# Design review: a minibinder for glycine cleavage system H protein

The target is the glycine cleavage system H protein from Lachnospiraceae.

Target sequence: MSERLYSNKHTWVLQDGDYATIGITDFLQEKLGAIMFINLPEVGEKLIVGKQFGDIESKKTVMDLEAPINGDVVEVNDELDDEPDMINEAPYDSWFIKVKIDSIPDDLLNEDEYQKKISQPWMQNH

Starting binder sequence: EEELEELNEEDLTEEQREFRRQRRLYLMLRRIYERLGAPESAQRRLKSDYRRFLEENRDIREELLEMVMNEDEEEQ

In silico complex, binder last:
């Protein structure tokens, strides 16, 4: 079990051996508000860092989900189709996809770096 | 405290308001089609039209997302 890493687009990555699970952070779900729908890739699709792998819809807006790592989707959490509000209730238990890791970029943030990023004034996040 | 809708509407451009109105219409139609048991082909067409609408309005969605991420209101 390793610690979570975080992208600048507010996704988390939890590595377990050759695989990782991916979801969105507590900070992001709070900003988005009530989640209505999540649109995830199919098993077998490839993730490419920076490329959209899905999207998430709240009452306020729709946000593209950008891949935080390179790899192949091996599992999709289909409970989220029926209960998207789990993402609001328990974002770190509500994994979206499981990925066979191809590579992890070196600019992902650890917990302390991510907490510093989201606590900074809004000007630094522009 | 509960709702940011009025504040969001006051801060929005007319294009952003129109996007939100049209999105609400698509979501309402989806619900109606499901409740009435519309044919699967009609539901797929509605979903395809909605996905195209979202893509055609990517710039507006990104503007709204930035507003959402930069709201001054602290969590309650």
């Amino acid at each position: 079990m390793s610690e979570r890493l975080y992208s600048n687009k507010h996704t988390w990555v939890l590595q377990d051996g050759d695989y990782a699970t991916i979801g969105i952070t507590d900070f992001l779900q709070e900003k988005l508000g009530a989640i209505m729908f999540i649109n995830l890739p199919e098993v077998g699709e490839k993730l490419i860092v920076g490329k959209q792998f899905g999207d998430i819809e709240s009452k306020k807006t729709v946000m593209d989900l950008e891949a935080p790592i390179n790899g192949d989707v091996v599992e999709v959490n289909d409970e989220l189709d029926d209960e998207p509000d789990m993402i609001n209730e328990a974002p770190y238990d509500s994994w979206f996809i499981k990925v066979k890791i191809d590579s992890i970029p070196d600019d992902l943030l650890n917990e302390d770096e991510y907490q510093k990023k989201i606590s900074q004034p809004w000007m630094q996040n522009h | 405290e509960e709702e940011l809708e009025e504040l969001n509407e006051e801060d929005l451009t007319e294009e952003q308001r129109e996007f939100r109105r049209q999105r609400r219409l698509y979501l309402m139609l989806r619900r109606i089609y499901e409740r009435l048991g519309a044919p699967e082909s009609a539901q797929r067409r509605l979903k395809s039209d909605y996905r195209r609408f979202l893509e055609e309005n990517r710039d507006i969605r990104e503007e709204l997302l930035e507003m959402v991420m930069n709201e001054d209101e602290e969590e309650q």

All structures here are computed, and every gain, loss or neutral effect is a prediction rather than a measurement.

## Trial 1: p.Arg58Lys, p.Glu66Ser, p.Glu71Lys

These substitutions in the binder's second helix have a negative predicted effect, so the starting design remains the current lead. Lys58 keeps arginine's salt bridge to target Asp64 but drops its hydrogen bond to target Gln52. Reversing the charge at binder position 71 trades a salt bridge with target Lys60 for a backbone hydrogen bond to target Lys31. Binder Leu27 also leaves target Phe37. Position 66 makes no lasting contact either way, so positions 58 and 71 are the likelier causes.

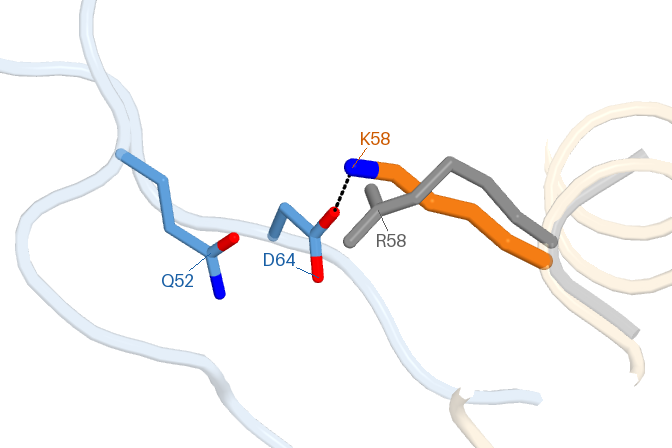
Binder p.Arg58Lys, with the old side chain in gray, the new one in orange, and target Gln52 and Asp64 in blue. Each close-up shows one of several predicted models, with close polar atoms joined by dashes; the text counts only contacts that most of the models share.

## Trial 2: p.Arg23Asp, p.Glu66Arg, p.Glu75Lys

The predicted effect is strongly negative. In the current lead, Arg23 on the first helix pairs with target Glu57 and hydrogen bonds to the backbone of target Ser58 and Lys59, while binder Glu66 and Glu75 have no regular partners. The variant cannot be placed reliably on the target. Aspartate plausibly both removes the hydrogen bond donor and repels Glu57.

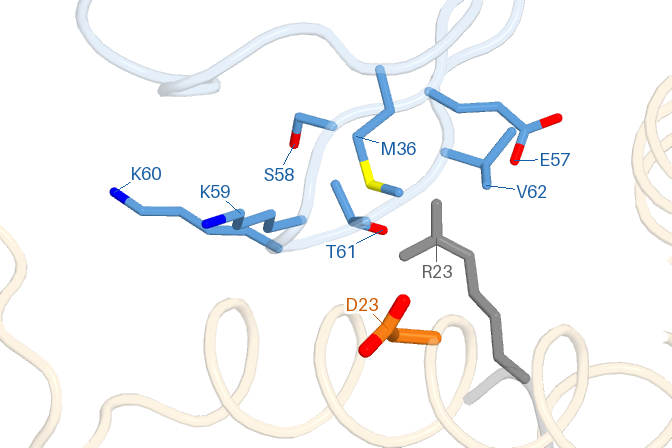
Binder p.Arg23Asp, overlaid on the earlier design's pose, with target Met36 and Glu57 through Val62.

## Trial 3: p.Glu1Asp, p.Glu63Gln, p.Asn70Gln

Here the predicted effect is neutral, and the current lead stays. Binder positions 1, at the chain's start, and 63, on the second helix, hold no consistent contact before or after. Binder Gln70 reaches just far enough to graze target Trp122. Mild changes outside the interface appear to be tolerated.

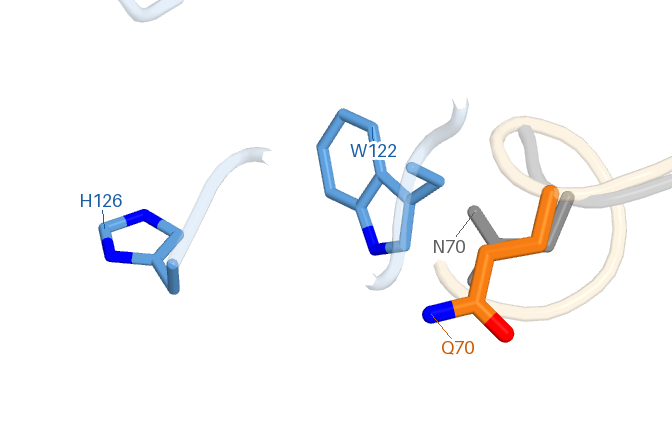
Binder p.Asn70Gln with target Trp122 and His126.

## Trial 4: p.Arg23Ala, p.Leu54Gln, p.Glu75Gln

A large negative effect is predicted, with no dependable binding mode. Alanine cannot reproduce the polar bonds of binder Arg23, and glutamine puts an amide where binder Leu54, on the second helix, rests against hydrophobic target Val62. Either loss could account for the result. Binder Glu75, in the tail, has no contact to lose.

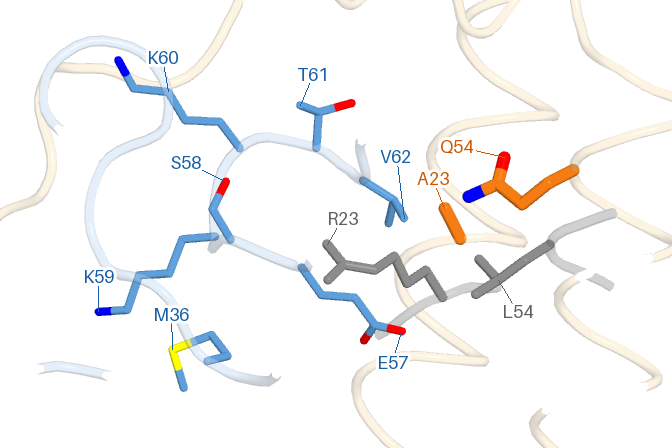
Binder p.Arg23Ala and p.Leu54Gln with target Met36 and Glu57 through Val62.

## Trial 5: p.Leu4His, p.Tyr50Phe, p.Arg58Tyr

This combination has a strongly negative predicted effect and leaves the binder's placement uncertain. Binder Tyr50, on the second helix, lies against target Glu57 and hydrogen bonds to it, and phenylalanine lacks the necessary hydroxyl. Tyrosine at binder position 58 has no positive charge for target Asp64. These polar losses seem more important than the change to Leu4, a binder loop residue with no steady partner.

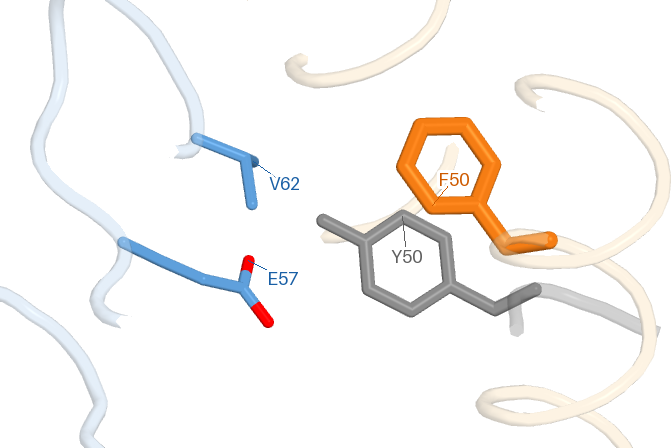
Binder p.Tyr50Phe, overlaid on the earlier design's pose, with target Glu57 and Val62.

## Trial 6: p.Leu4Asp, p.Val68Trp, p.Glu71Thr

The predicted effect is negative and large. Binder Val68, late in the second helix, fits against target Lys31 and Lys60, whereas the bulkier tryptophan keeps only Lys60. Binder Thr71 gives up the Lys60 salt bridge and merely brushes Lys31, and position 4 stays unengaged.

Elsewhere, binder Arg20 loses its hydrogen bond to the target Lys60 backbone, and binder Arg51 its salt bridge to target Glu57. New contacts, such as binder Arg23 against target Thr61, apparently do not compensate.

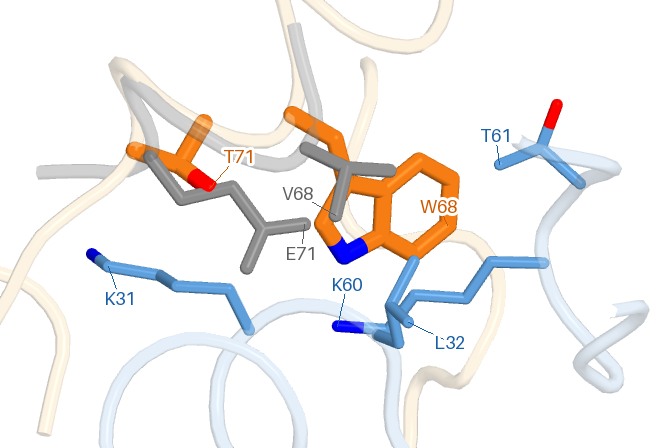
Binder p.Val68Trp and p.Glu71Thr with target Lys31, Leu32, Lys60 and Thr61.

## Trial 7: p.Arg23Lys, p.Leu54Phe, p.Val68Asn

Together these give a strongly negative predicted effect, and no trustworthy complex emerges. Binder Lys23 keeps the charge but lacks arginine's branched guanidinium, which can engage target Glu57 and the nearby backbone at once. Binder Phe54 may crowd target Val62, and binder Asn68 makes a packing position polar. The trial cannot separate these possibilities.

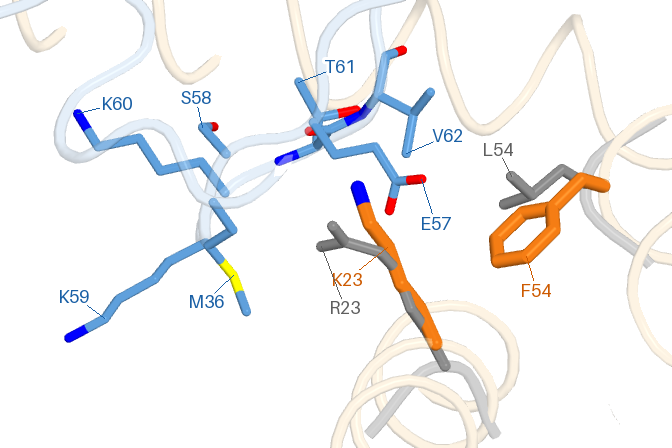
Binder p.Arg23Lys and p.Leu54Phe, overlaid on the earlier design's pose, with target Met36 and Glu57 through Val62.

## Trial 8: p.Arg30Ile, p.Arg58Asn, p.Val68Asp

The effect is predicted to be strongly negative, and the variant's contacts are too uncertain to read. In the current lead, binder Arg30 on the first helix lies against target Phe37, and binder Arg58 reaches target Gln52 and Asp64. Shorter, uncharged replacements may miss these partners. Binder Asp68 might seem suited to target Lys31 and Lys60, but valine probably uses their hydrocarbon stems, which a carboxylate matches poorly.

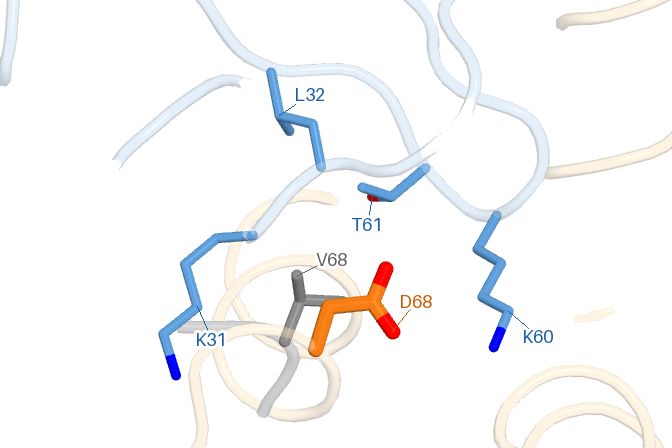
Binder p.Val68Asp with target Lys31, Leu32, Lys60 and Thr61.

## Trial 9: p.Leu4Tyr, p.Asn57Ser, p.Glu75Ser

With a neutral predicted effect, this set is not carried forward. None of these binder positions, in the opening loop, second helix and tail, engages the target consistently before or after. Binder Arg61 gains a hydrogen bond to the backbone of target Val62, without evident benefit.

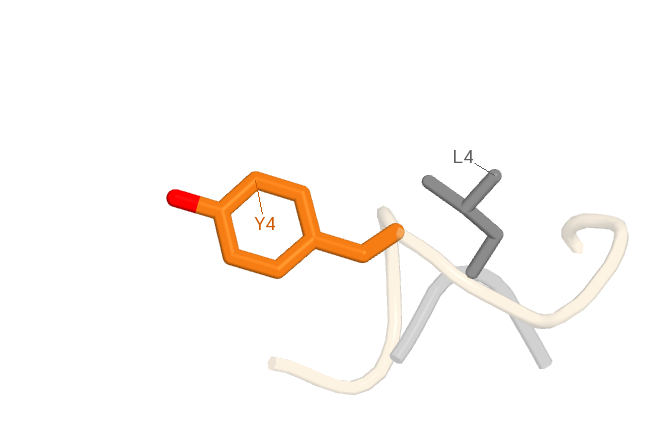
Binder p.Leu4Tyr, with the old binder overlaid on the new pose and no target residue close enough to draw.

## Trial 10: p.Arg23Lys, p.Glu66Asp, p.Glu71Asp

The predicted effect is strongly negative, with no reliable placement even though every charge is preserved. Binder Asp71 may be too short to reach target Lys60 as glutamate does, and binder Lys23 may fail to span target Glu57 and the adjoining backbone. Reach and hydrogen bonding geometry appear to matter beyond charge alone.

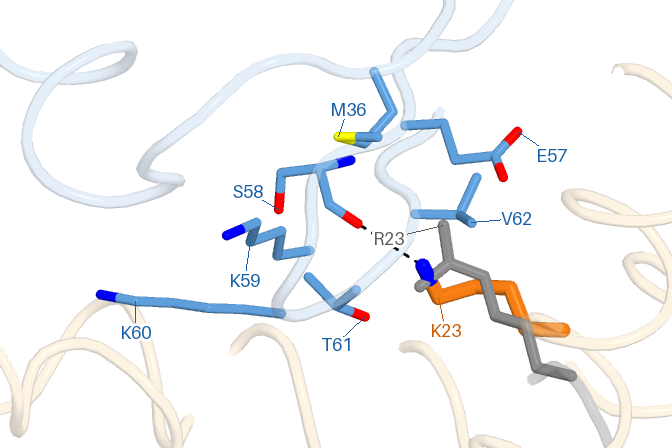
Binder p.Arg23Lys with target Met36 and Glu57 through Val62.

## Trial 11: p.Arg30Phe, p.Arg51His, p.Leu54His

These substitutions carry a large negative predicted effect. Binder Phe30 loses arginine's contact with target Phe37, and binder His51, on the second helix, loses the salt bridges to target Asp55 and Glu57. Binder His54 retains target Val62, adds packing against Asp55 and hydrogen bonds to Glu57. A mostly neutral histidine is probably a poor stand-in for arginine on this acidic strand.

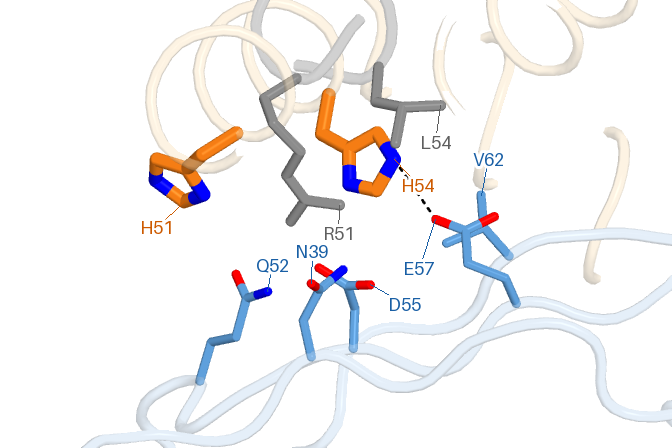
Binder p.Leu54His and p.Arg51His with target Asn39, Gln52, Asp55, Glu57 and Val62.

## Trial 12: p.Arg20Tyr, p.Asn57Ser, p.Glu74Asp

The predicted effect is positive, and the variant becomes the current lead. Binder Tyr20, on the first helix, keeps arginine's hydrogen bond to the backbone of target Lys60, while binder positions 57 and 74 remain unengaged.

The gains appear in the binder's opening loop: Leu4 settles against target Met36, and Glu5 lies along target Lys59, joined by a backbone-to-backbone hydrogen bond. In exchange, binder Arg23 loses its bond to target Lys59, binder Leu27 leaves target Met36, and binder Leu65 leaves target Thr61. Recruiting the loop may explain the improvement. Tyr20 is a plausible cause, since p.Asn57Ser also occurs in neutral trial 9, but it is not tested alone.

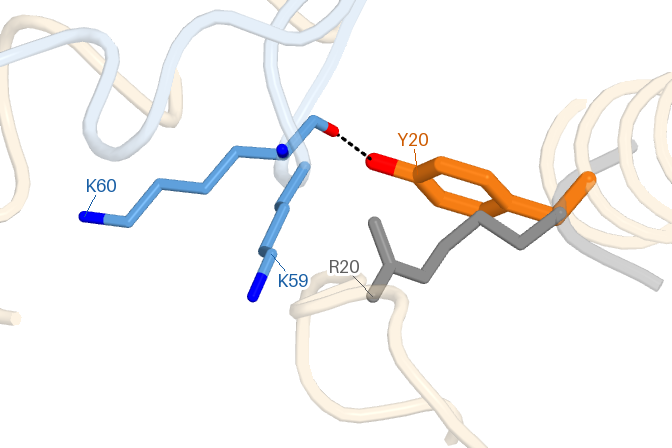
Binder p.Arg20Tyr with target Lys59 and Lys60.

## Trial 13: p.Arg58Tyr, p.Met69Phe, p.Glu71Lys

Against the current lead, the predicted effect is strongly negative. Binder Tyr58 only skims target Asp64, losing arginine's bonds to it and to target Gln52, and binder Lys71 forfeits the salt bridge to target Lys60. On the second helix, Met69 nestles among target His10, Phe27, Leu28 and Lys31; Phe69 keeps Leu28 and Lys31 and adds target Trp122. The binder shifts, and its Leu4 and Glu5 release target Met36 and Lys59, although binder Glu3 and Glu6 now meet target Lys59 and Lys60. The lost charge pairs probably contribute.

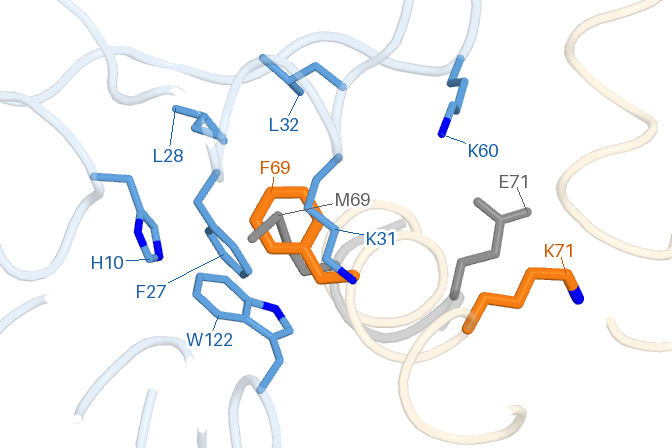
Binder p.Met69Phe and p.Glu71Lys with target residues including His10, Phe27, Leu28, Lys31, Lys60 and Trp122.

## Trial 14: p.Tyr26Phe, p.Leu64Ile, p.Met69Leu

A positive effect is predicted, and all three substitutions join the current lead. Binder position 26, on the first helix, still has no regular partner, and Ile64 on the second grazes target Thr61 as leucine does. Binder Leu69 retains the packing and backbone hydrogen bond with target Lys31 but gives up target His10, Phe27 and Leu28. Binder Val68 loses contact with Thr61, and binder Glu62 comes near the like-charged target Asp64. These contacts do not explain the improvement.

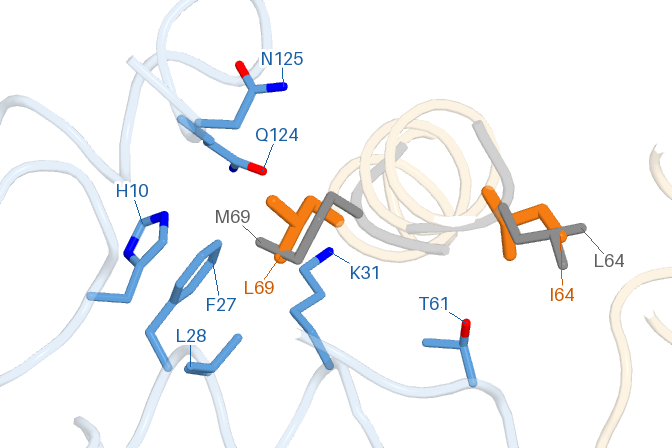
Binder p.Met69Leu and p.Leu64Ile with target residues including His10, Phe27, Leu28, Lys31 and Thr61.

## Trial 15: p.Asn70Ala, p.Glu71Gln, p.Asp72Pro

The predicted effect is neutral, leaving the current lead unchanged. Binder Gln71 replaces the salt bridge to target Lys60 with a hydrogen bond and adds a backbone hydrogen bond to target Lys31. Binder Ala70 makes no lasting contact, and Pro72, at the helix end, just reaches Lys31. A neutral acceptor with glutamate's length seems sufficient for Lys60.

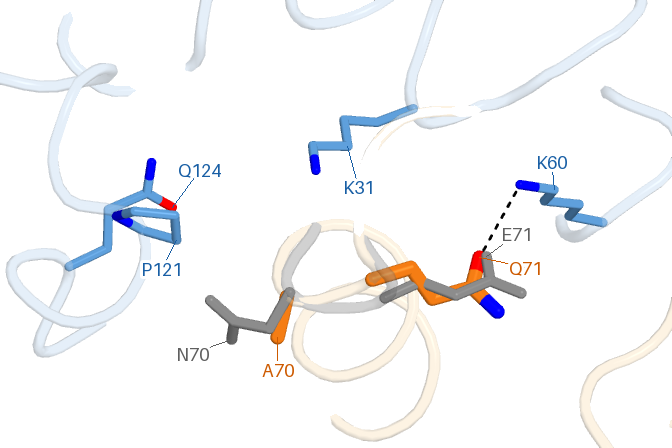
Binder p.Glu71Gln and p.Asn70Ala with target Lys31, Lys60, Pro121 and Gln124.

## Trial 16: p.Leu4Arg, p.Glu6Asp, p.Glu71Arg

This set has a negative predicted effect and is not kept. Binder Arg4 loses leucine's packing against target Met36 and Lys59, and its neighbour Glu5 detaches from Lys59. Binder position 6 only moves its glancing contact from Lys59 to target Lys60. Binder Arg71 makes a backbone hydrogen bond to target Lys31 but cannot pair with Lys60. Both the released loop and the charge reversal are plausible causes.

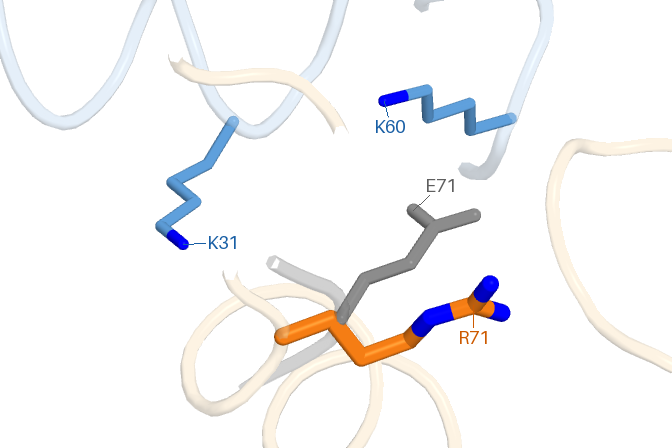
Binder p.Glu71Arg with target Lys31 and Lys60.

## The resulting design

The best design overall comes from trial 14 and carries p.Arg20Tyr, p.Tyr26Phe, p.Asn57Ser, p.Leu64Ile, p.Met69Leu and p.Glu74Asp. Relative to the start, their combined predicted effect is strongly positive, and the interface is modelled with confidence.

Final binder sequence: EEELEELNEEDLTEEQREFYRQRRLFLMLRRIYERLGAPESAQRRLKSDYRRFLEESRDIREEILEMVLNEDEDEQ

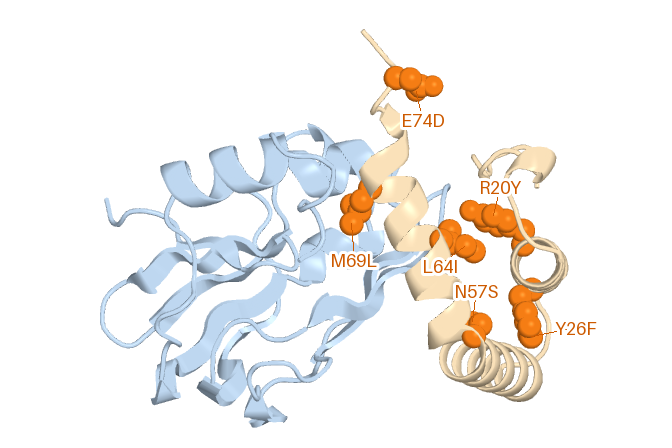
The final complex, with the target in pale blue, the binder in pale orange and side chains that differ from the start as orange spheres.

## What this target wants from a binder

Substitutions always come in groups here, so preferences at single positions are inferences. The predictions favor arginines facing the target's acidic strands: binder Arg23 for target Glu57 and the Ser58 backbone, binder Arg51 for target Asp55 and Glu57, and binder Arg58 and Arg61 for target Asp64. Binder Tyr50 adds a hydrogen bond to Glu57, and binder Tyr20 bonds to the target Lys60 backbone.

For packing, they favor moderately sized aliphatic side chains: binder Leu54 on target Val62, binder Leu65 on target Met63, and binder Val68 and Leu69 on target Lys31. Binder Arg30 covers target Phe37, while the binder's Leu4 and Glu5 hold the opening loop against target Met36 and Lys59. Binder position 71 does best with glutamate or glutamine facing target Lys60.

The predictions argue against replacing binder Arg23 or Arg58, even with lysine, against aromatic or polar residues at binder positions 54 and 68, and against short or positively charged side chains at binder position 71.